The surface this binder covers is a mostly helical patch where leucines and prolines lie beside polar and acidic side chains. It belongs to a target known here simply as a cytoplasmic protein, possibly one domain of it.

Target sequence: MDPKDLQLLVTREMPYGKYKGRVIADLPGHYLNWFAREGFPKGEIGRLIQLMQEIDHNGLSPLLEPLRKAHPPKSGTRFPDKPVRPKRFSFD

The starting binder is an antibody Fv: VH: EVQLVQSGAEVKKPGSSVKVSCKASGGSKNFYLDSWVRQAPGQGLEWMGVIIAKFSYKNYAQKFQGRVTITADESTSTAYMELSSLRSEDTAVYYCARRGLGGHFLSFEYWGQGTLVTVSS VL: NFMLTQPHSVSESPGKTVTISCTRSSGSDGDWYVQWYQQRPGSAPTTVIYENNKRPSGVPDRFSGSIDSSSNSASLTISGLKTEDEADYYCQSLDLSKIEAVFGGGTKLTVL

Folding the sequences together gives this model.
Amino acid sequence: MDPKDLQLLVTREMPYGKYKGRVIADLPGHYLNWFAREGFPKGEIGRLIQLMQEIDHNGLSPLLEPLRKAHPPKSGTRFPDKPVRPKRFSFD
Amino acid sequence: EVQLVQSGAEVKKPGSSVKVSCKASGGSKNFYLDSWVRQAPGQGLEWMGVIIAKFSYKNYAQKFQGRVTITADESTSTAYMELSSLRSEDTAVYYCARRGLGGHFLSFEYWGQGTLVTVSS
Amino acid sequence: NFMLTQPHSVSESPGKTVTISCTRSSGSDGDWYVQWYQQRPGSAPTTVIYENNKRPSGVPDRFSGSIDSSSNSASLTISGLKTEDEADYYCQSLDLSKIEAVFGGGTKLTVL
């Protein structure tokens, strides 16, 4: 595991799907478990979701608390408004 | 049920190092979160550090920074604690301890039997 | 620094109730997850309470734990004391700012 990955969990936002814009560390457990059953996305975002699922499943969320304090959530701008594909296409 | 079995007692000279092992057996393998806790004779419990082998994560109590190294070998289900530059005040029983599946982070449901390390000239 | 303070010793008669306190030295932090360990002479510690008030399987229900946020303290209560309860008891919590486990100094319980 890259040491920076824990920091990315509390800073990186979900780029798509039902919880688009939510920090990865704030994704609900049932959503993380859905990925575990159906398969994690490819690439960096999938690696971070998988790491977060393992942390959540194993009750290790306290590991993130110092990082949350060092990287407080921003009042973030969501992605600009664009025509939104139907959700059944947003995972492709 | 998980059992933690530690290596045997050791007698060491000041300035040397000791490496204590802790082998897990029994039960299904949980997430490897192994802490080391020591207890000097007649004294209380003192946490030394933790390893989470799956994440290559380690954290040591500030008192032991630079002297303690905690490692794990997942293939043998064994954790190790090495303490260097030993002094007489390092004489203690050293325990490995492991979280249970339902416990909070750094709660210790399983304990090894303890390893007495005596540092004397 | 985050420290946990316990009384050095407590004593009480068989059948009675004893409470062992555990107080944080530094104030403020909200989350407060306390474990209690029992240790008999020559033995490794065993857990009697985890996550403030939960008992592991096999621990009698006469052991209970509680938290008092107003006094920044936790308590282990043992009712119906038995001579076999004579042991050292340690509280332990997590210092979230450092990701470290912190133990109290321990309390020797004597059952007279």
């Amino acid at each position: 595991m890259d040491p920076k990955d824990l920091q990315l969990l509390v800073t990186r936002e979900m780029p798509y799907g039902k919880y688009k814009g939510r920090v990865i560390a704030d994704l609900p457990g049932h959503y993380l478990n859905w990925f575990a059953r159906e398969g994690f996305p490819k690439g960096e975002i999938g690696r971070l979701i998988q790491l977060m699922q393992e942390i959540d499943h194993n009750g290790l969320s306290p590991l993130l608390e110092p990082l949350r304090k060092a990287h407080p959530p921003k009042s973030g701008t969501r992605f600009p408004d664009k025509p939104v594909r139907p959700k059944r296409f947003s995972f492709d | 049920e998980v059992q933690l079995v530690q290596s045997g007692a050791e007698v060491k000279k000041p300035g040397s190092s000791v490496k204590v092992s802790c082998k897990a057996s029994g039960g299904s393998k949980n997430f490897y979160l192994d802490s080391w806790v020591r207890q000097a004779p007649g004294q209380g419990l003192e946490w030394m550090g933790v390893i989470i082998a799956k994440f290559s994560y380690k954290n040591y109590a500030q008192k032991f920074q630079g002297r303690v190294t905690i490692t794990a070998d997942e293939s043998t289900s064994t954790a190790y604690m090495e303490l260097s530059s030993l002094r007489s005040e390092d004489t203690a029983v050293y325990y490995c301890a492991r979280r249970g599946l339902g416990g909070h982070f750094l709660s210790f449901e399983y304990w090894g039997q303890g390893t007495l390390v005596t540092v004397s000239s | 620094n985050f420290m946990l303070t316990q009384p050095h010793s407590v004593s009480e008669s068989p059948g009675k109730t004893v409470t062992i306190s555990c107080t944080r030295s530094s104030g403020s932090d909200g989350d407060w997850y306390v474990q209690w360990y029992q240790q008999r002479p020559g033995s490794a510690p065993t857990t009697v309470i985890y996550e403030n008030n939960k008992r592991p399987s096999g621990v009698p229900d006469r052991f209970s734990g509680s938290i008092d946020s107003s006094s920044n303290s936790a308590s282990l209560t043992i009712s119906g004391l038995k001579t076999e309860d004579e042991a050292d008891y340690y509280c332990q919590s997590l210092d979230l700012s450092k990701i470290e486990a912190v133990f109290g100094g321990g309390t020797k319980l004597t059952v007279l």

All structures and binding changes here are computed predictions, not experimental observations. Binder residues carry H: or L: for the heavy or light chain, and unprefixed residues are the target's. Numbering is sequential along each chain. Each variant is made from the running best, initially the starting design, and compared with it.

## Variant 1: H:p.Phe31Asn and H:p.Ile52Leu

H:Phe31 in CDR-H1 rests on Asn58 and Leu60, and H:Ile52 in CDR-H2 on Leu63. True or false: this variant binds less tightly than the running best?

True, it is predicted to bind less tightly. It has no reliable placement on the target. Replacing an aromatic ring with a small amide may cost hydrophobic packing, but either mutation could be responsible.

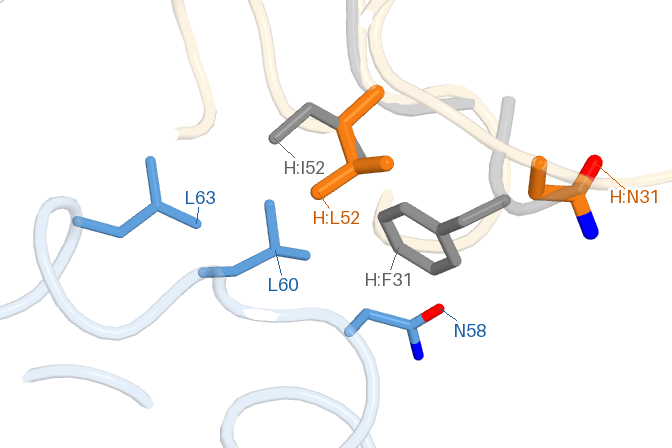
H:p.Phe31Asn and H:p.Ile52Leu are laid onto the earlier pose, with old side chains gray, new ones orange, and target Asn58, Leu60 and Leu63 blue. Each close-up shows one of several predicted models, with close polar atoms joined by dashes; the text goes by what most predictions agree on, which may be fewer bonds.

## Variant 2: H:p.Phe31Leu and H:p.Arg99Thr

H:Phe31 covers Asn58 and Leu60, while H:Arg99 in CDR-H3 hydrogen-bonds to the Asn58 backbone. What do these mutations do to affinity?

They leave predicted affinity about the same, and the starting design stays. The binder sits differently, with neither new residue in steady contact, so the new arrangement may offset the losses.

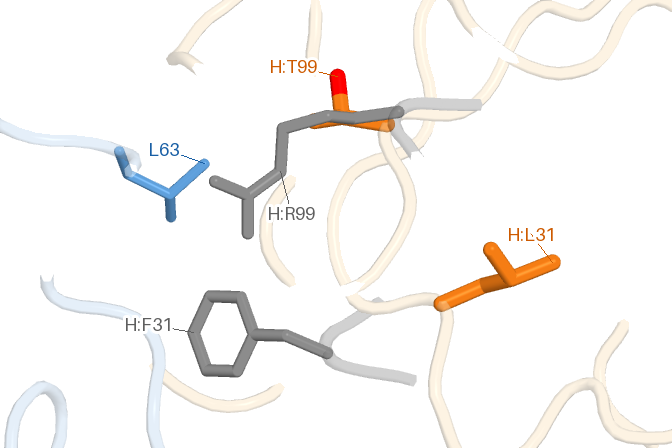
H:p.Phe31Leu and H:p.Arg99Thr appear with Leu63, the old binder laid onto the new pose.

## Variant 3: H:p.Phe105Ile

H:Phe105 in CDR-H3 lies against Leu60, Pro62 and Leu63. Is isoleucine a neutral change for binding?

No, it is predicted to be highly beneficial, and this variant becomes the running best. H:Ile105 keeps Leu60 and Pro62 but gives up Leu63, while H:Tyr57 gains Leu6 and H:His104 gains Pro62. A smaller, still hydrophobic side chain probably lets the surrounding loops settle closer.

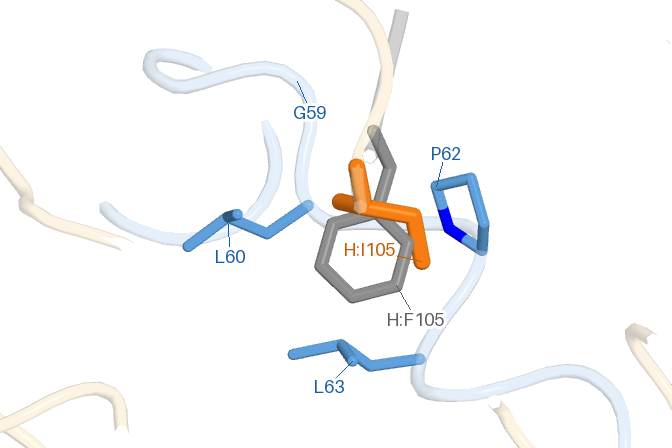
H:p.Phe105Ile is shown with Gly59, Leu60, Pro62 and Leu63.

## Variant 4: H:p.Arg99Lys

H:Arg99 donates a hydrogen bond to the Asn58 backbone. Weaker or stronger: the binder with lysine here?

Much weaker, by prediction. H:Lys99 keeps the bond and touches Leu60, but the binder shifts, so that H:Ile105 meets Leu63 and H:Tyr57 loses Leu6. Charge alone seems insufficient; arginine's flat guanidinium group may support a better orientation.

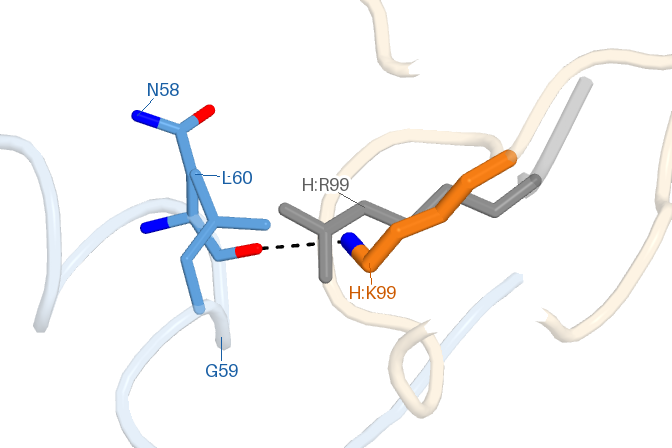
H:p.Arg99Lys appears with Asn58, Gly59 and Leu60, the old binder laid onto the new pose.

## Variant 5: H:p.Gly102Tyr and L:p.Trp32Ser

Neither H:Gly102 in CDR-H3 nor L:Trp32 in CDR-L1 touches the target consistently. Would you keep this variant or drop it?

Drop it; predicted binding suffers greatly. No dependable complex emerges, and direct contacts do not explain the loss. The heavy-chain loop may need glycine's flexibility, though that mutation is not tested alone.

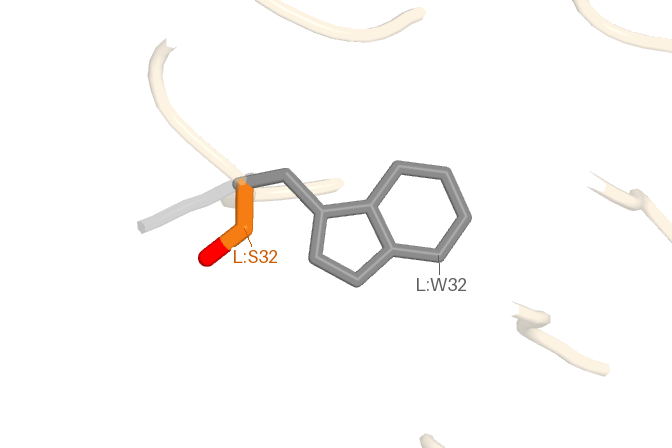
L:p.Trp32Ser is laid onto the earlier pose, with no target residue close enough to draw.

## Variant 6: H:p.Phe31Lys and H:p.Arg99Thr

In the running best, H:Phe31 meets Glu54, Asn58 and Leu60, and H:Arg99 bonds to the Asn58 backbone. True or false: this variant binds less tightly?

True, and the predicted loss is large. Its position on the target is uncertain. Lysine may be a poor substitute for a ring against Leu60, and threonine is probably too short to reach Asn58.

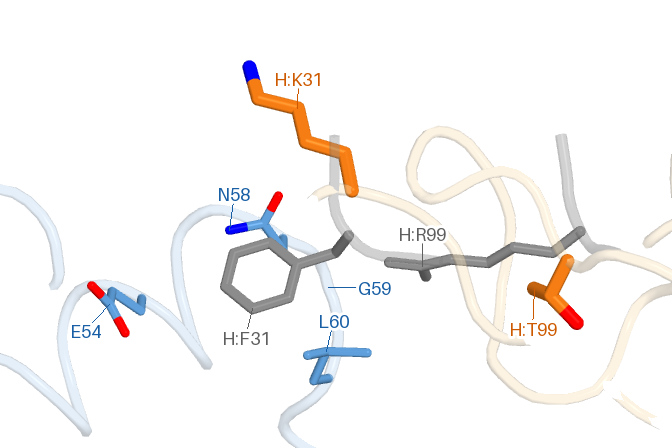
H:p.Phe31Lys and H:p.Arg99Thr are laid onto the earlier pose beside Glu54, Asn58 and Leu60.

## Variant 7: H:p.Lys54His

H:Lys54 in CDR-H2 forms a salt bridge with Glu54 in the starting design, but has no stable contact in the running best. What does histidine do to affinity?

It leaves computed affinity essentially alone and is not carried forward. H:His54 only grazes Glu54, and with the salt bridge already gone there is probably little to lose.

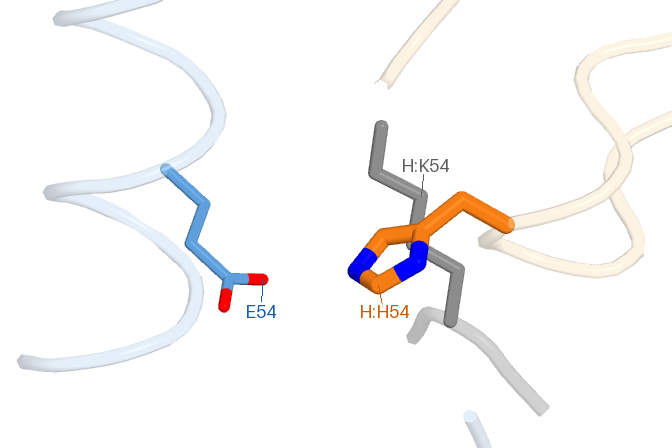
H:p.Lys54His is shown with Glu54.

## Variant 8: L:p.Asp29Leu and L:p.Leu96Thr

L:Asp29 in CDR-L1 forms a salt bridge with Lys69, and L:Leu96 in CDR-L3 brushes Pro62 and Pro66. Is this pair of mutations neutral?

No, it is predicted to be very detrimental. No convincing bound arrangement is found. Leucine cannot pair with a charge, and threonine offers the prolines less nonpolar surface; either could matter.

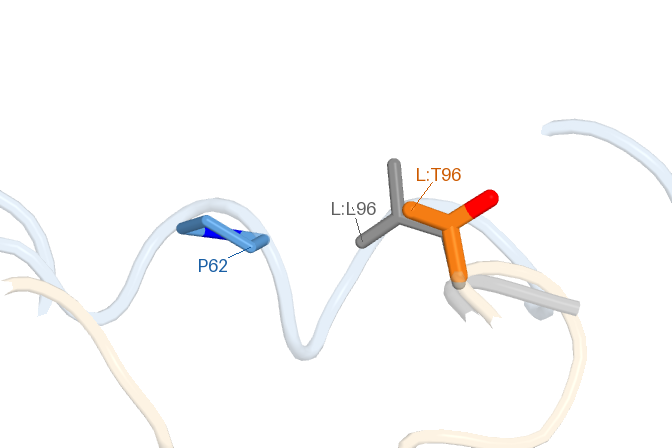
L:p.Leu96Thr is laid onto the earlier pose beside Pro62.

## Variant 9: H:p.Phe31Leu and H:p.Arg99Gln

H:Phe31 sits against Glu54, Asn58 and Leu60, while H:Arg99 holds the Asn58 backbone. Is the binder weaker or stronger with both replaced?

Far weaker in the prediction, with no trustworthy placement. Similar mutations are tolerated in variant 2, but that has threonine at H:99, retains H:Phe105 and sits differently. This variant may lack such an alternative fit.

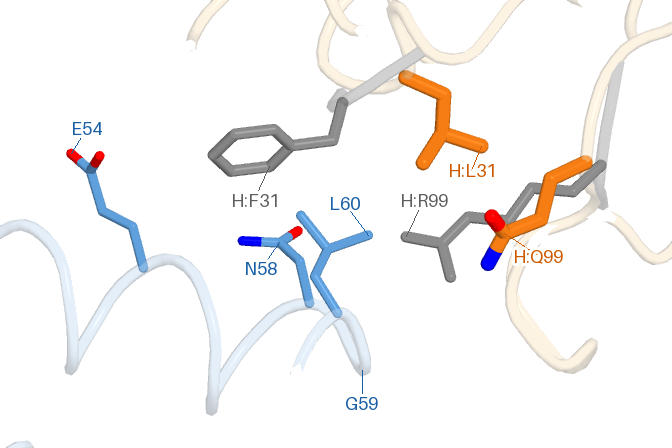
H:p.Phe31Leu and H:p.Arg99Gln are laid onto the earlier pose beside Glu54, Asn58 and Leu60.

## Variant 10: H:p.Leu106Asp

H:Leu106 in CDR-H3 makes no lasting target contact. Would you keep an aspartate here or drop it?

Drop it; modelled binding falls sharply. The complex is too uncertain to show new contacts. The leucine may brace the loop within the antibody, where a charge would be costly to bury.

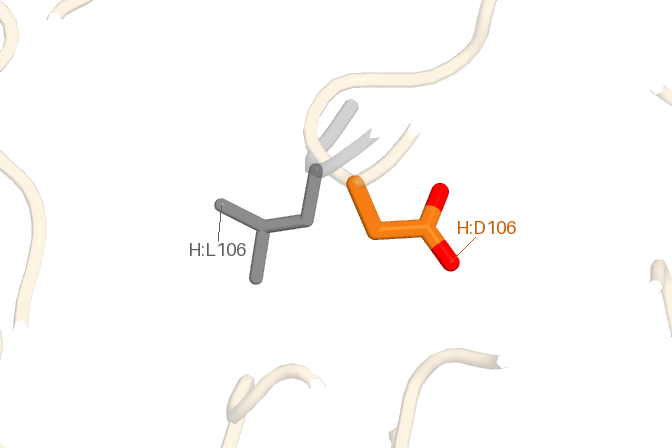
H:p.Leu106Asp is laid onto the earlier pose, with no target residue near enough to draw.

## Variant 11: H:p.Arg99Lys and L:p.Ile99Asn

H:Arg99 bonds to the Asn58 backbone, and L:Ile99 in CDR-L3 leans on Leu63 and Pro66. True or false: this variant binds less tightly?

True, it is expected to bind far less tightly. It cannot be placed reliably. The lysine already does heavy damage alone, so any added cost of a polar asparagine against Leu63 and Pro66 remains an inference.

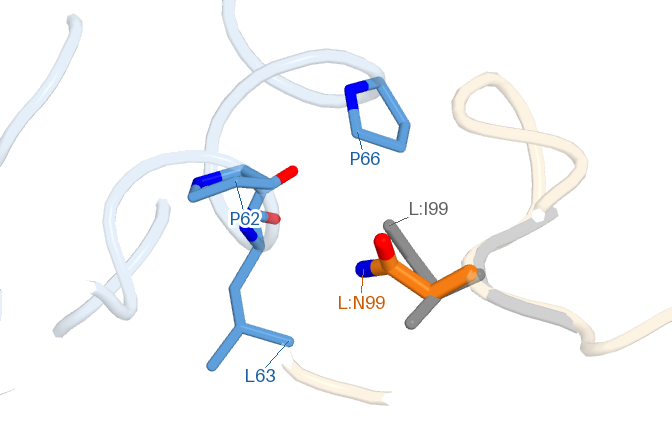
L:p.Ile99Asn is laid onto the earlier pose beside Pro62, Leu63 and Pro66.

## Variant 12: H:p.His104Arg

H:His104 in CDR-H3 rests against Pro62. What does arginine do to affinity?

It greatly reduces predicted affinity. No clear binding geometry emerges. A compact ring probably suits the proline surface better than a long, charged side chain does.

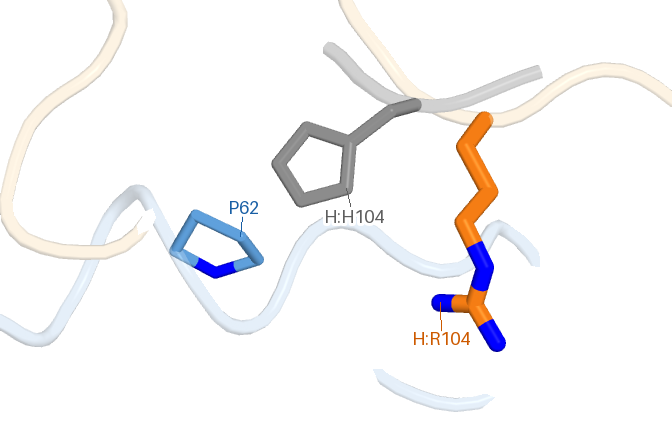
H:p.His104Arg is laid onto the earlier pose beside Pro62.

## Variant 13: H:p.Phe55Leu and H:p.Gly103Gln

H:Phe55 in CDR-H2 contacts Met1, Leu51, Glu54, Ile55 and Leu60, while H:Gly103 in CDR-H3 has no steady target partner. Is changing both neutral?

No, it is predicted to be beneficial, and this variant becomes the running best. The binder shifts, H:Leu55 retains only Met1, and H:Gln103 makes no stable contact. These contacts do not explain the gain. Less bulk at H:55 or a stiffer CDR-H3 might help, but neither mutation is isolated.

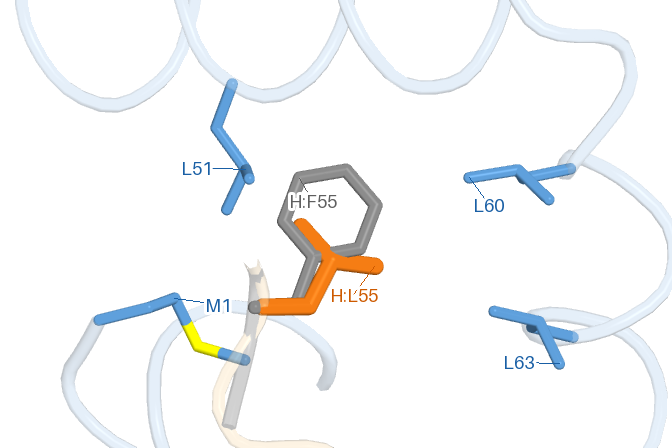
H:p.Phe55Leu appears with Met1, Leu51, Leu60 and Leu63, the old binder laid onto the new pose.

## Variant 14: L:p.Trp32Ser and L:p.Tyr33Thr

In CDR-L1, L:Trp32 has no consistent contact and L:Tyr33 just reaches Phe91. Weaker or stronger: the binder without these rings?

Neither, by prediction, so the running best stays. L:Ser32 skims Ser90 and L:Thr33 skims Phe91. As the binder shifts, L:Arg24 gains Phe89 and H:His104 loses Pro62, perhaps an even trade. Tolerance of serine here hints that H:p.Gly102Tyr drives the loss in variant 5.

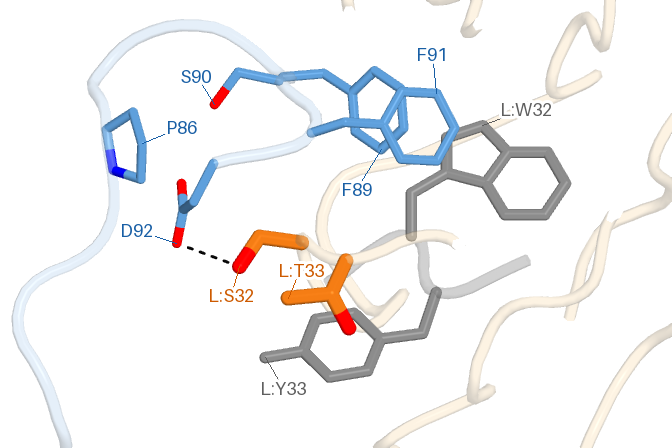
L:p.Trp32Ser and L:p.Tyr33Thr are shown with Phe89, Ser90, Phe91 and Asp92.

## Variant 15: H:p.Phe31Tyr and H:p.His104Arg

H:Phe31 lies on Glu54, Asn58 and Leu60, and H:His104 now touches Pro62 and Phe89. Would you keep this variant or drop it?

Drop it; predicted binding suffers badly. No credible complex results. Given variant 12, the arginine could account for this, leaving the effect of tyrosine unknown.

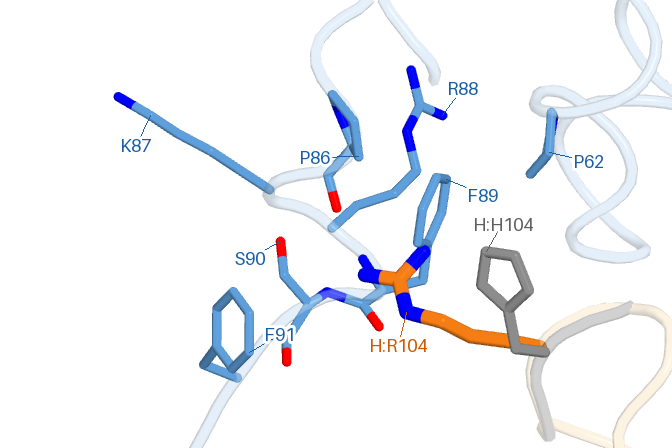
H:p.His104Arg is laid onto the earlier pose with Pro62 and the stretch from Pro86 to Phe91.

## The overall best

Variant 13 is the overall best, carrying H:p.Phe105Ile, H:p.Phe55Leu and H:p.Gly103Gln. It is predicted to bind far better than the starting design, with moderate confidence in the modelled interface.

Final sequence: VH: EVQLVQSGAEVKKPGSSVKVSCKASGGSKNFYLDSWVRQAPGQGLEWMGVIIAKLSYKNYAQKFQGRVTITADESTSTAYMELSSLRSEDTAVYYCARRGLGQHILSFEYWGQGTLVTVSS VL: NFMLTQPHSVSESPGKTVTISCTRSSGSDGDWYVQWYQQRPGSAPTTVIYENNKRPSGVPDRFSGSIDSSSNSASLTISGLKTEDEADYYCQSLDLSKIEAVFGGGTKLTVL

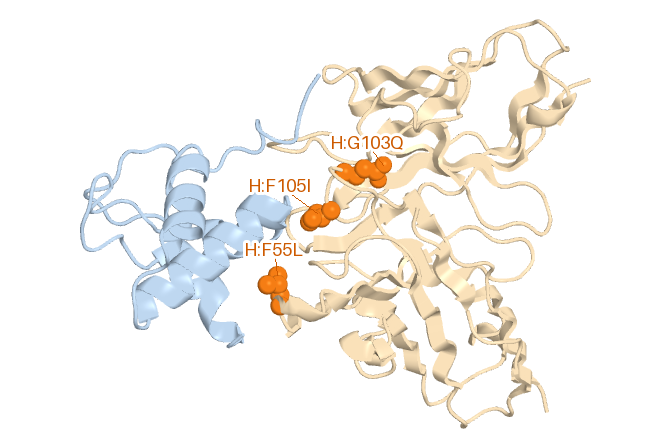
The final complex shows the target in pale blue and the binder in pale orange, with side chains that differ from the start as orange spheres.

## What this target wants

The predictions favor hydrophobic cover over Leu60, Pro62, Leu63 and Pro66, supplied by H:Phe31, H:Ile52, H:Tyr57, H:Ile105, L:Leu96 and L:Ile99. Fit appears to matter more than bulk: isoleucine outperforms phenylalanine at H:105, and leucine at H:55 is favored together with glutamine at H:103. They also favor arginine at H:99 for the Asn58 backbone and a histidine ring at H:104 near Pro62 and Phe89. A salt bridge from L:Lys54 to Asp92 is modelled but untested, while H:54, L:32 and L:33 appear more tolerant of change.

The predictions argue against lysine at H:99, arginine at H:104 and aspartate at H:106, even though the first conserves charge and the last replaces a residue with no steady target contact. With less certainty, because the evidence comes from paired mutations, they discourage polar replacements at H:31, L:96 and L:99, bulk at H:102, and loss of the acid at L:29.